# Editing a minibinder against an anticodon-binding domain protein

The binder covers a largely hydrophobic surface of helices, strands and loops, edged with charged side chains. The target is an aminoacyl-tRNA synthetase class I anticodon-binding domain-containing protein from Candidatus Wildermuthbacteria, and the binder has 86 residues in three helices. All structures and effects on binding here are computed by a structure prediction model, not measured.

Target sequence: MVPEKLKLFKEKLPKYKIKATGEIIAFDWLEKVVAIYQERLKKLSEISELAGFFLRDNLEYETELLKWQNMTDREVIGSLERVEEIIKFISENDWTQDNLEKSLIAKAEKDMQQRKVGSKGELLWPLRVALTGKKASAGPFEVAAILGREKTLKRIKEAMENCRKQHF

Starting binder: SLDYYKEKFEIYLEEIEENPEYYEYYLEKIDEVQEEAIEAIEIIIDDDDDDDDDEEVLILLMYFAAAVLFAERQYEKKFGLKRHHQ

Backbone model:
């Protein structure tokens, strides 16, 4: 029983066209972003720091952040390539938190059984950082589902390119 | 800058949380701030000379979404249990 005034708040807000890219941001998408943090937020001011990465066109972070424990840049690129290979075949209609999680957890378990990685963190930590630029964030599957297929794949590719540009 | 509107949303939402019996009063204050902010955003949209405002406007729109979510949460906390009691 949400008051009628709250429904009118939503209806008054315009869709916003991003001038730099032409993308149109609808208010209902912003509601999905904020809903991730619904139980955590004590003050409104926290939302910019916690969720601002959803809104940025390009993330800025030190590429060292992509490394789980003692991973090398090559191992980071390898992990992100494996993630990309799995999820690029998931259609936009099937791009959900559950489908992403099932696919990537199954891959992480297979990689551990084949001794390609020592833990799931080696596969999933680079993904978290590629999507958020943060070491503490909402889970990577929830973030990827909200970002959508195109933005998720773009951020994964950008993270790999940034690692390749580091010449040590 | 749009920081003025963000600060006002923060103040009124804190007041709702601290003083839930004044919910409707502070909701009206938030509505007034929203109307002012929409006018400011429309000026920015109409000014097509400068496209480095995108992040600032998007952050303010995210503040709108968060303000609505907080107000809904406080309403449900205040009245939701009574609605489910028969």
């Amino acid at each position: 029983m949400v008051p009628e005034k709250l429904k009118l708040f939503k209806e008054k807000l315009p869709k916003y066209k991003i001038k730099a890219t032409g993308e149109i941001i609808a208010f209902d998408w912003l509601e999905k972003v904020v809903a991730i943090y619904q139980e955590r937020l004590k003050k409104l001011s926290e939302i910019s720091e916690l969720a601002g990465f959803f809104l940025r066109d390009n993330l800025e972070y030190e590429t060292e952040l992509l490394k789980w424990q003692n991973m090398t840049d090559r191992e980071v690129i390898g992990s992100l390539e494996r993630v990309e290979e799995i999820i690029k075949f998931i259609s936009e209609n099937d791009w959900t938190q559950d489908n992403l999680e099932k696919s990537l957890i199954a891959k992480a378990e297979k990689d551990m059984q084949q001794r390609k990685v020592g833990s799931k963190g080696e596969l999933l930590w680079p993904l978290r950082v590629a999507l958020t630029g943060k070491k503490a964030s909402a889970g990577p599957f929830e973030v990827a589902a909200i970002l959508g297929r195109e933005k998720t794949l773009k951020r994964i590719k950008e993270a790999m390119e940034n690692c390749r540009k580091q010449h040590f | 800058s749009l920081d003025y509107y963000k600060e006002k949303f923060e103040i009124y939402l804190e007041e709702i949380e601290e003083n839930p019996e004044y919910y409707e009063y502070y909701l009206e204050k938030i509505d007034e701030v929203q109307e002012e902010a929409i006018e400011a955003i429309e000026i920015i949209i109409d000014d097509d000379d400068d496209d480095d405002d995108d992040e600032e406007v998007l952050i303010l729109l995210m503040y709108f979404a968060a303000a609505v979510l907080f107000a809904e949460r406080q309403y449900e906390k205040k009245f939701g249990l009574k609605r489910h009691h028969q």

## I44W+Y63N+A65F+Y75V

In the binder, Ile44 makes a backbone hydrogen bond to target Lys19, and Tyr63 rests on target Leu44 and Ile47. Ala65 faces target Phe27, Leu30 and Glu31, while Tyr75 meets target Pro3.

Predicted affinity falls sharply. The candidate cannot be placed reliably on the target, so its contacts offer no explanation.

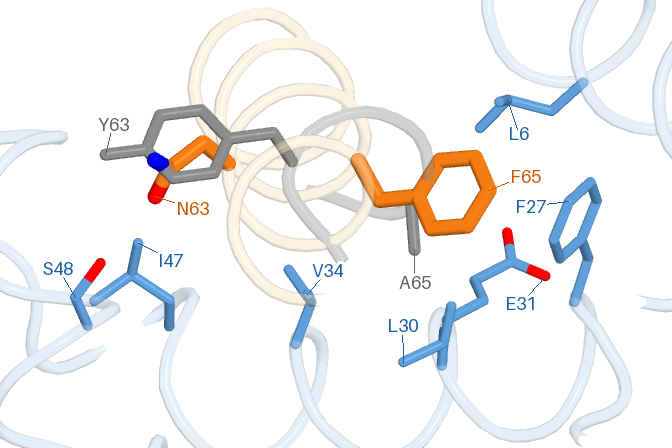
A65F and Y63N near target Phe27, Leu30, Val34 and Ile47, with old side chains gray, new ones orange and target residues blue. These views use one predicted model apiece and draw its polar contacts as dashes; the description keeps to bonds found in a majority of the models.

## A67V

Binder Ala67, in helix 3, only grazes target Leu44. With valine, the candidate ranks far better and becomes the best design so far.

Val67 sits properly against that leucine, and binder Ala65 now reaches target Val34. The extra methyl groups probably fill a hydrophobic gap.

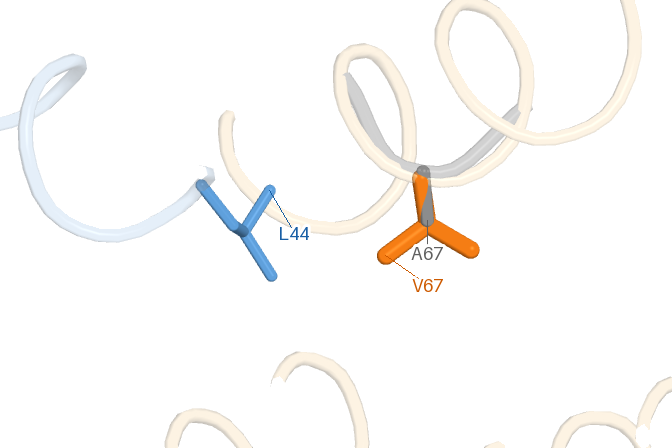
A67V beside target Leu44.

## Y63F+F64L

Binder Tyr63 contacts target Leu44, Ser45 and Ile47, and its neighbor Phe64 lies against target Leu13 and Phe27. The pair of edits is predicted to be deleterious and is dropped.

Phe63 loses target Ile47 and Leu64 loses target Phe27. Thinner hydrophobic coverage may be the cost, though either edit could be responsible.

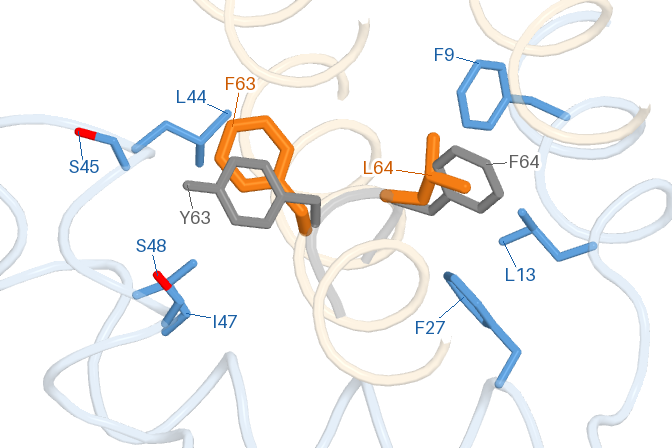
Y63F and F64L with target Leu13, Phe27, Leu44 and Ile47.

## D31E+L69Y

In helix 2, Asp31 touches target Phe9 and forms a salt bridge with target Lys12. In helix 3, Leu69 meets target Val34 and Gln38. Predicted affinity rises, and both edits carry forward.

Glu31 shifts to target Lys5, while Tyr69 lies along target Gln38 and hydrogen bonds to its backbone. A ring with a polar tip plausibly suits this spot, but its share is not isolated. The gain comes despite binder positions 31 and 35 losing their salt bridges to target Lys12.

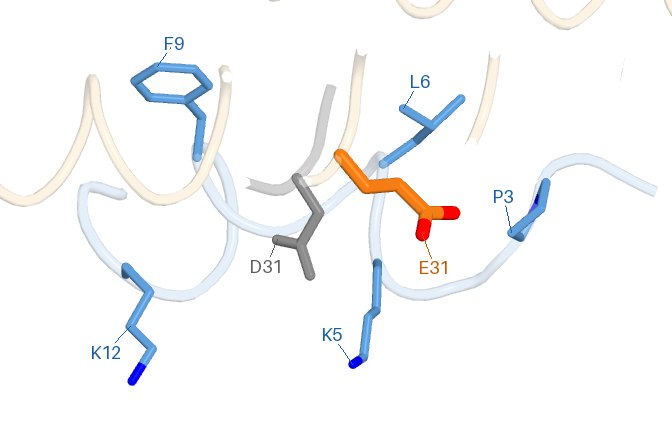
D31E near target Lys5, Phe9 and Lys12.

## E35L+I38M+I45A+F64H

Binder Glu35 skims target Leu8, and Ile38 nestles among target Leu8, Phe9, Lys12 and Leu13. Ile45 covers target Tyr16, while Phe64 meets target Leu6, Phe9 and Phe27. This candidate ranks far worse.

Leu35 finds no stable partner, Met38 moves to target Pro14, Ala45 leaves target Tyr16, and His64 touches only target Leu13. Giving up several hydrophobic contacts together is the likely problem.

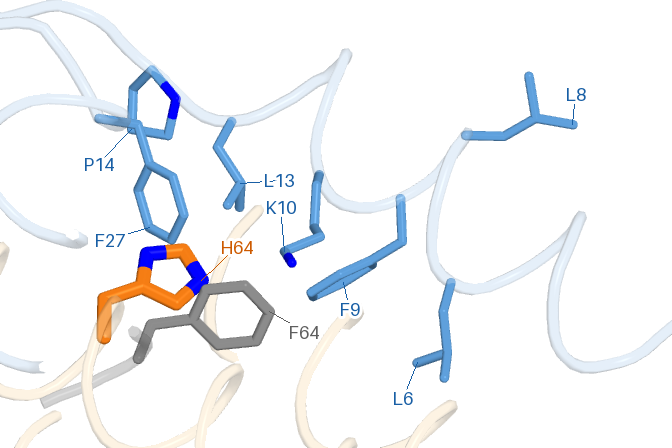
F64H amid target Leu6, Phe9, Leu13 and Phe27.

## F9L+E10Q+A65I+F70K

The binder's own Phe9 brushes target Phe9 and Leu44, and Glu10 touches target Leu44 and Ser45. Ala65 faces target Phe27 and Glu31, while Phe70 spans target Leu41 through Leu44. The combination is predicted to be beneficial, and all four edits are kept.

Ile65 extends to target Leu30 and Val34, probably filling space that alanine leaves empty. Gln10 and Lys70 hydrogen bond to the backbones of target Leu44 and Leu41, respectively, while binder Leu9 stays peripheral. Both packing and hydrogen bonding could contribute.

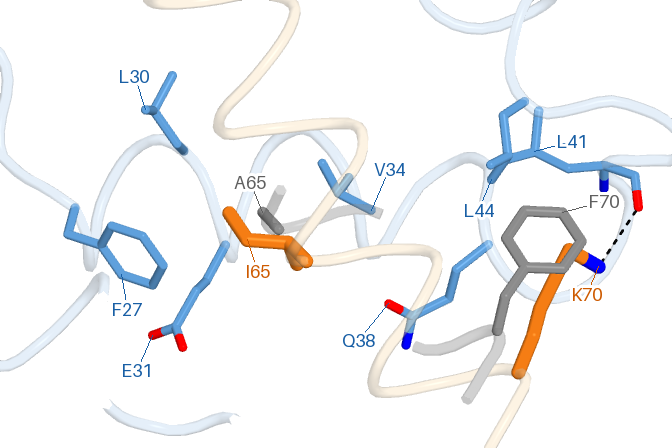
A65I and F70K with target Phe27, Leu30, Val34 and Leu41.

## E28A+L58I+I65F+K70R

Binder Glu28 has no lasting target partner, whereas Leu58 sits among target Tyr16, Ile18, Ile25, Leu30 and Leu55. Ile65 covers target Phe27, Leu30, Glu31 and Val34, and Lys70 bonds to the target's Leu41 backbone. Predicted affinity falls steeply.

Ala28 remains unengaged, and Ile58 loses target Ile18 and Ile25. Phe65 adds target Val2 and Leu6, and Arg70 adds a hydrogen bond to the target's Gln38 backbone. Poorer fit at 58 or crowding at 65 may outweigh those additions.

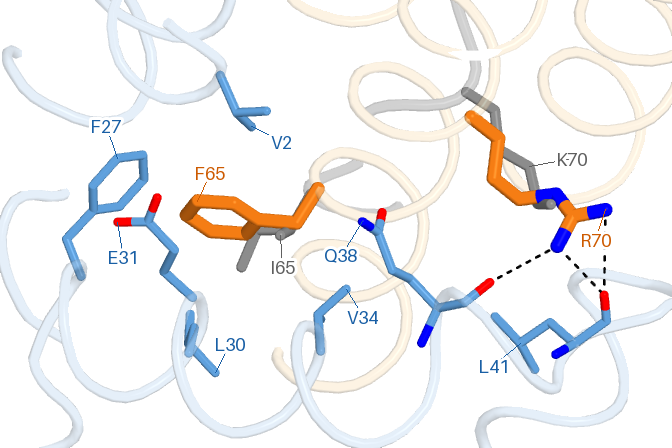
I65F and K70R near target Phe27, Val34, Gln38 and Leu41.

## D48A+D49M+L58I+F64W

In the binder's loop, Asp48 hardly reaches target Lys19 and Asp49 has no regular partner. Leu58 fills the pocket around target Ile18, and Phe64 touches target Phe9. The candidate ranks worse than the best design so far.

The loop edits gain nothing, while Trp64 adds packing and a backbone hydrogen bond at target Leu6. Ile58 again loses target Ile18, hinting that branching near the backbone shortens its useful reach.

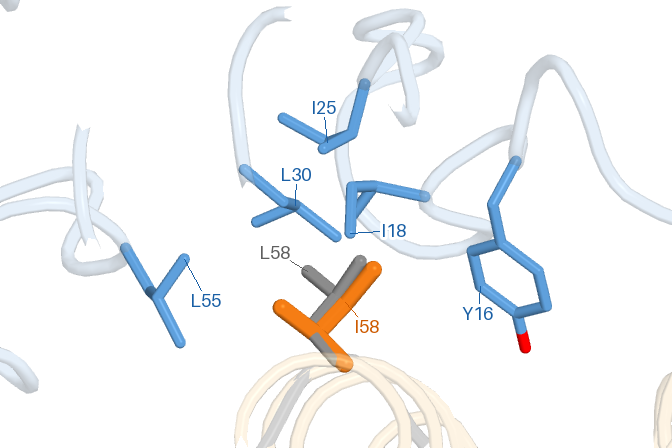
L58I among target Tyr16, Ile18, Ile25, Leu30 and Leu55.

## E31N

Binder Glu31 lies against target Lys5. Asparagine is predicted to be neutral, and glutamate stays.

Asn31 makes only glancing contact with that lysine, so neither this contact nor the negative charge seems important. That tentatively favors L69Y as the source of the earlier gain.

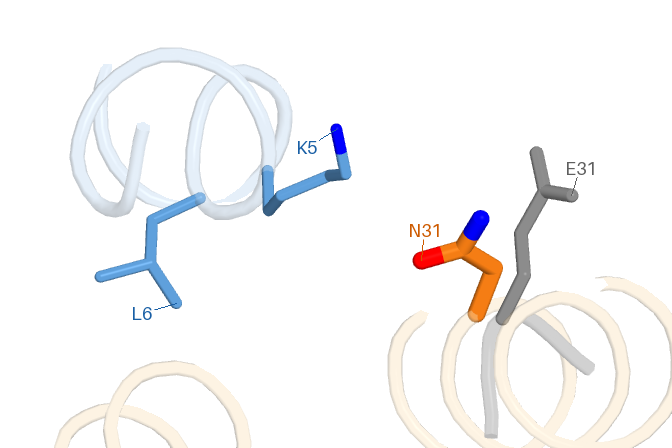
E31N beside target Lys5 and Leu6.

## E35D+Y69F

Binder Glu35 is at the fringe of target Leu8, and Tyr69 rests on target Gln38. With these edits, predicted affinity falls.

Asp35 forms a salt bridge with target Lys12, and Phe69 touches target Val34, Ala35 and Gln38. Elsewhere, binder Gln34 loses its hydrogen bond to the target's Lys5 backbone and Ile38 leaves target Phe9. A shifted helix 2 or the missing hydroxyl could be responsible.

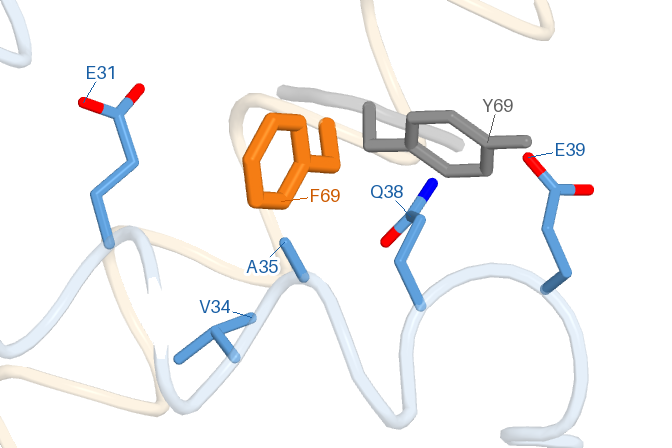
Y69F near target Val34, Ala35 and Gln38.

## L58W+I59Y+L61W+V68W

All four sites lie in helix 3. Leu58 occupies the pocket around target Ile18, Ile59 meets target Ser48 and Leu55, Leu61 meets target Phe9 and Leu30, and Val68 covers target Val2 and Leu6. The set is predicted to be strongly deleterious.

Trp58 and Trp61 reach target Leu13, Tyr59 adds target Gly52, and Trp68 adds target Lys5. However, binder Ile44 loses its backbone bond to target Lys19 and Val57 leaves target Tyr16. So much bulk probably keeps the binder from seating well.

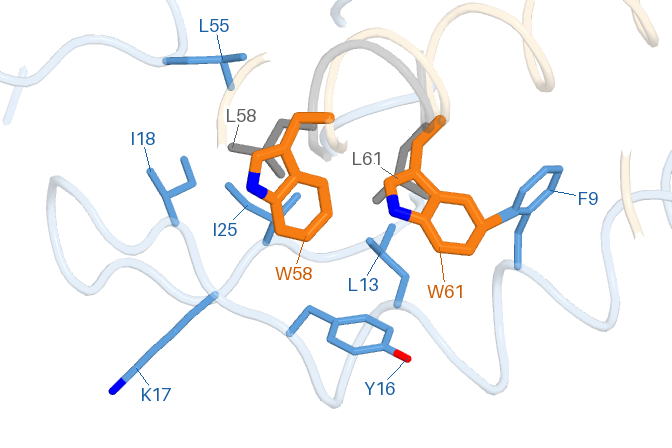
L58W and L61W with target Phe9, Leu13, Tyr16 and Ile18.

## A37I+I38V+D51E+K70V

Binder Ala37 makes no consistent target contact, and Ile38 touches target Leu8, Phe9 and Lys12. Asp51 skirts target Lys19 and Ala20, while Lys70 bonds to the target's Leu41 backbone. This candidate ranks worse.

Ile37 gains target Phe9, Val38 keeps the same partners, and Glu51 meets target Ala20. Valine's side chain cannot hydrogen bond, so position 70 loses that link, and binder Gln10 and Tyr63 also lose their bonds to the target backbone. These losses may explain the decline.

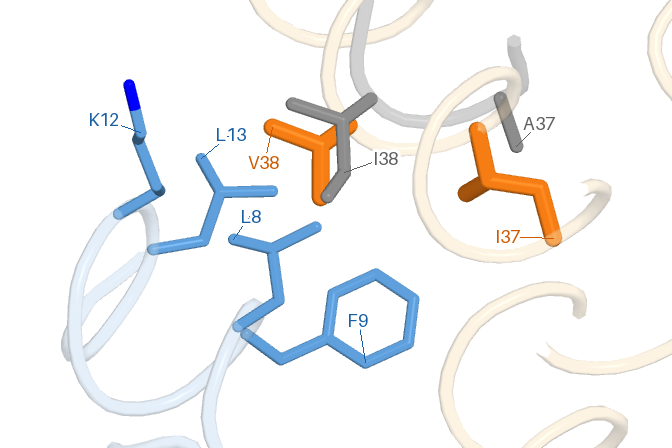
I38V and A37I near target Leu8, Phe9, Lys12 and Leu13.

## Y23F+Y63I

Binder Tyr23 has no settled target contact. Tyr63 lies on target Leu44 and Ile47 and hydrogen bonds to the target's Ser45 backbone. Predicted affinity falls.

Phe23 picks up target Val2, and Ile63 keeps the hydrophobic partners but loses the hydrogen bond. Tyrosine's reach and hydroxyl may both matter, although helix 2 contacts also rearrange.

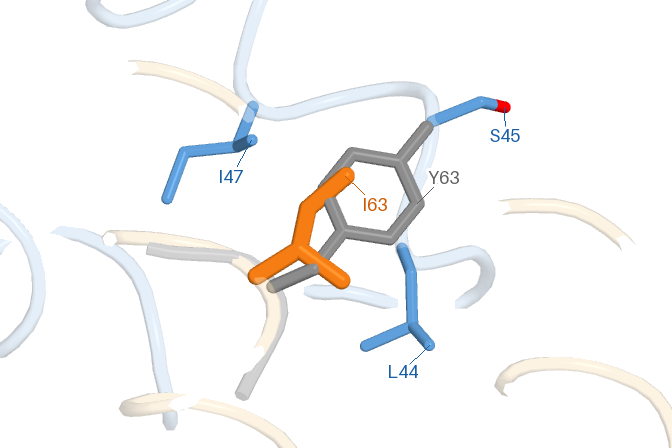
Y63I beside target Leu44, Ser45 and Ile47.

## L61M

Binder Leu61 contacts target Phe9 and Leu30. The methionine candidate ranks about the same, so leucine remains.

Met61 keeps both partners and adds target Phe27. Either flexible hydrophobic side chain apparently serves here.

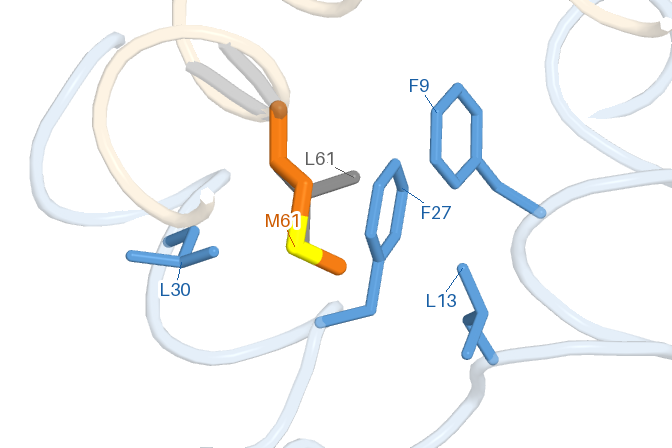
L61M among target Phe9, Leu13, Phe27 and Leu30.

## I38G+I41R+E55K+Y69W

Binder Ile38 meets target Leu8, Phe9 and Lys12, and Ile41 covers target Leu13. Glu55 forms a salt bridge with target Arg56, while Tyr69 rests on target Gln38. Predicted affinity falls by a large margin.

Gly38 loses its contacts, Arg41 scarcely reaches target Leu13, and Lys55 trades the salt bridge for contact with target Leu55. Trp69 adds target Leu6 and Ala35. Lost packing, charge reversal and a helix-destabilizing glycine are all plausible causes.

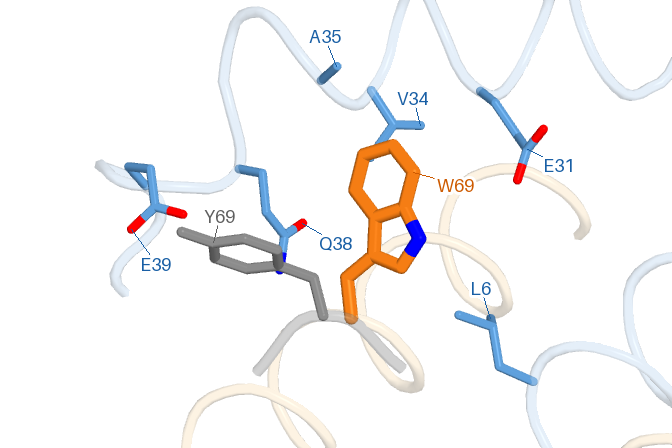
Y69W near target Leu6, Ala35 and Gln38.

## The overall best design

The best design carries F9L+E10Q+D31E+A65I+A67V+L69Y+F70K. It ranks far better than the start, and its interface is predicted with confidence.

Final binder: SLDYYKEKLQIYLEEIEENPEYYEYYLEKIEEVQEEAIEAIEIIIDDDDDDDDDEEVLILLMYFIAVVYKAERQYEKKFGLKRHHQ

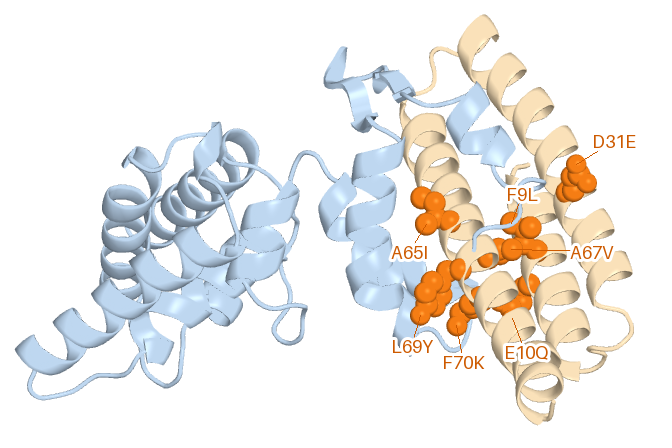
The final complex, with the target pale blue, the binder pale orange and side chains that differ from the start as orange spheres.

## What this target wants

The predictions favor a helix 3 lined with medium-sized hydrophobic side chains. Valine at binder position 67, against target Leu44, has the clearest support because it is tested alone. Leu58, Met62 and Ile65 cover the surface around target Leu30, and position 61 accepts leucine or methionine. Phe64 and helix 2's Ile38 meet target Phe9, while binder Ile41 and Ile45 cover target Leu13 and Tyr16.

Around that core, the favored design uses side chains able to hydrogen bond. Binder Gln10, Tyr63 and Lys70 engage the target backbone from Leu41 to Ser45, and Tyr69 lies on target Gln38. Binder Asp54 bonds to target Tyr16, and Glu55 and Arg73 pair with target Arg56 and Glu39. Charge at binder position 31 appears optional.

The predictions disfavor crowding helix 3 with large aromatics, stripping helix 2 of its hydrophobic side chains, and replacing binder Leu58, Tyr63 or Phe64. These warnings all come from combined edits, so they are less certain for any single position. Added contacts alone are a poor guide, since several candidates gain them and still rank worse.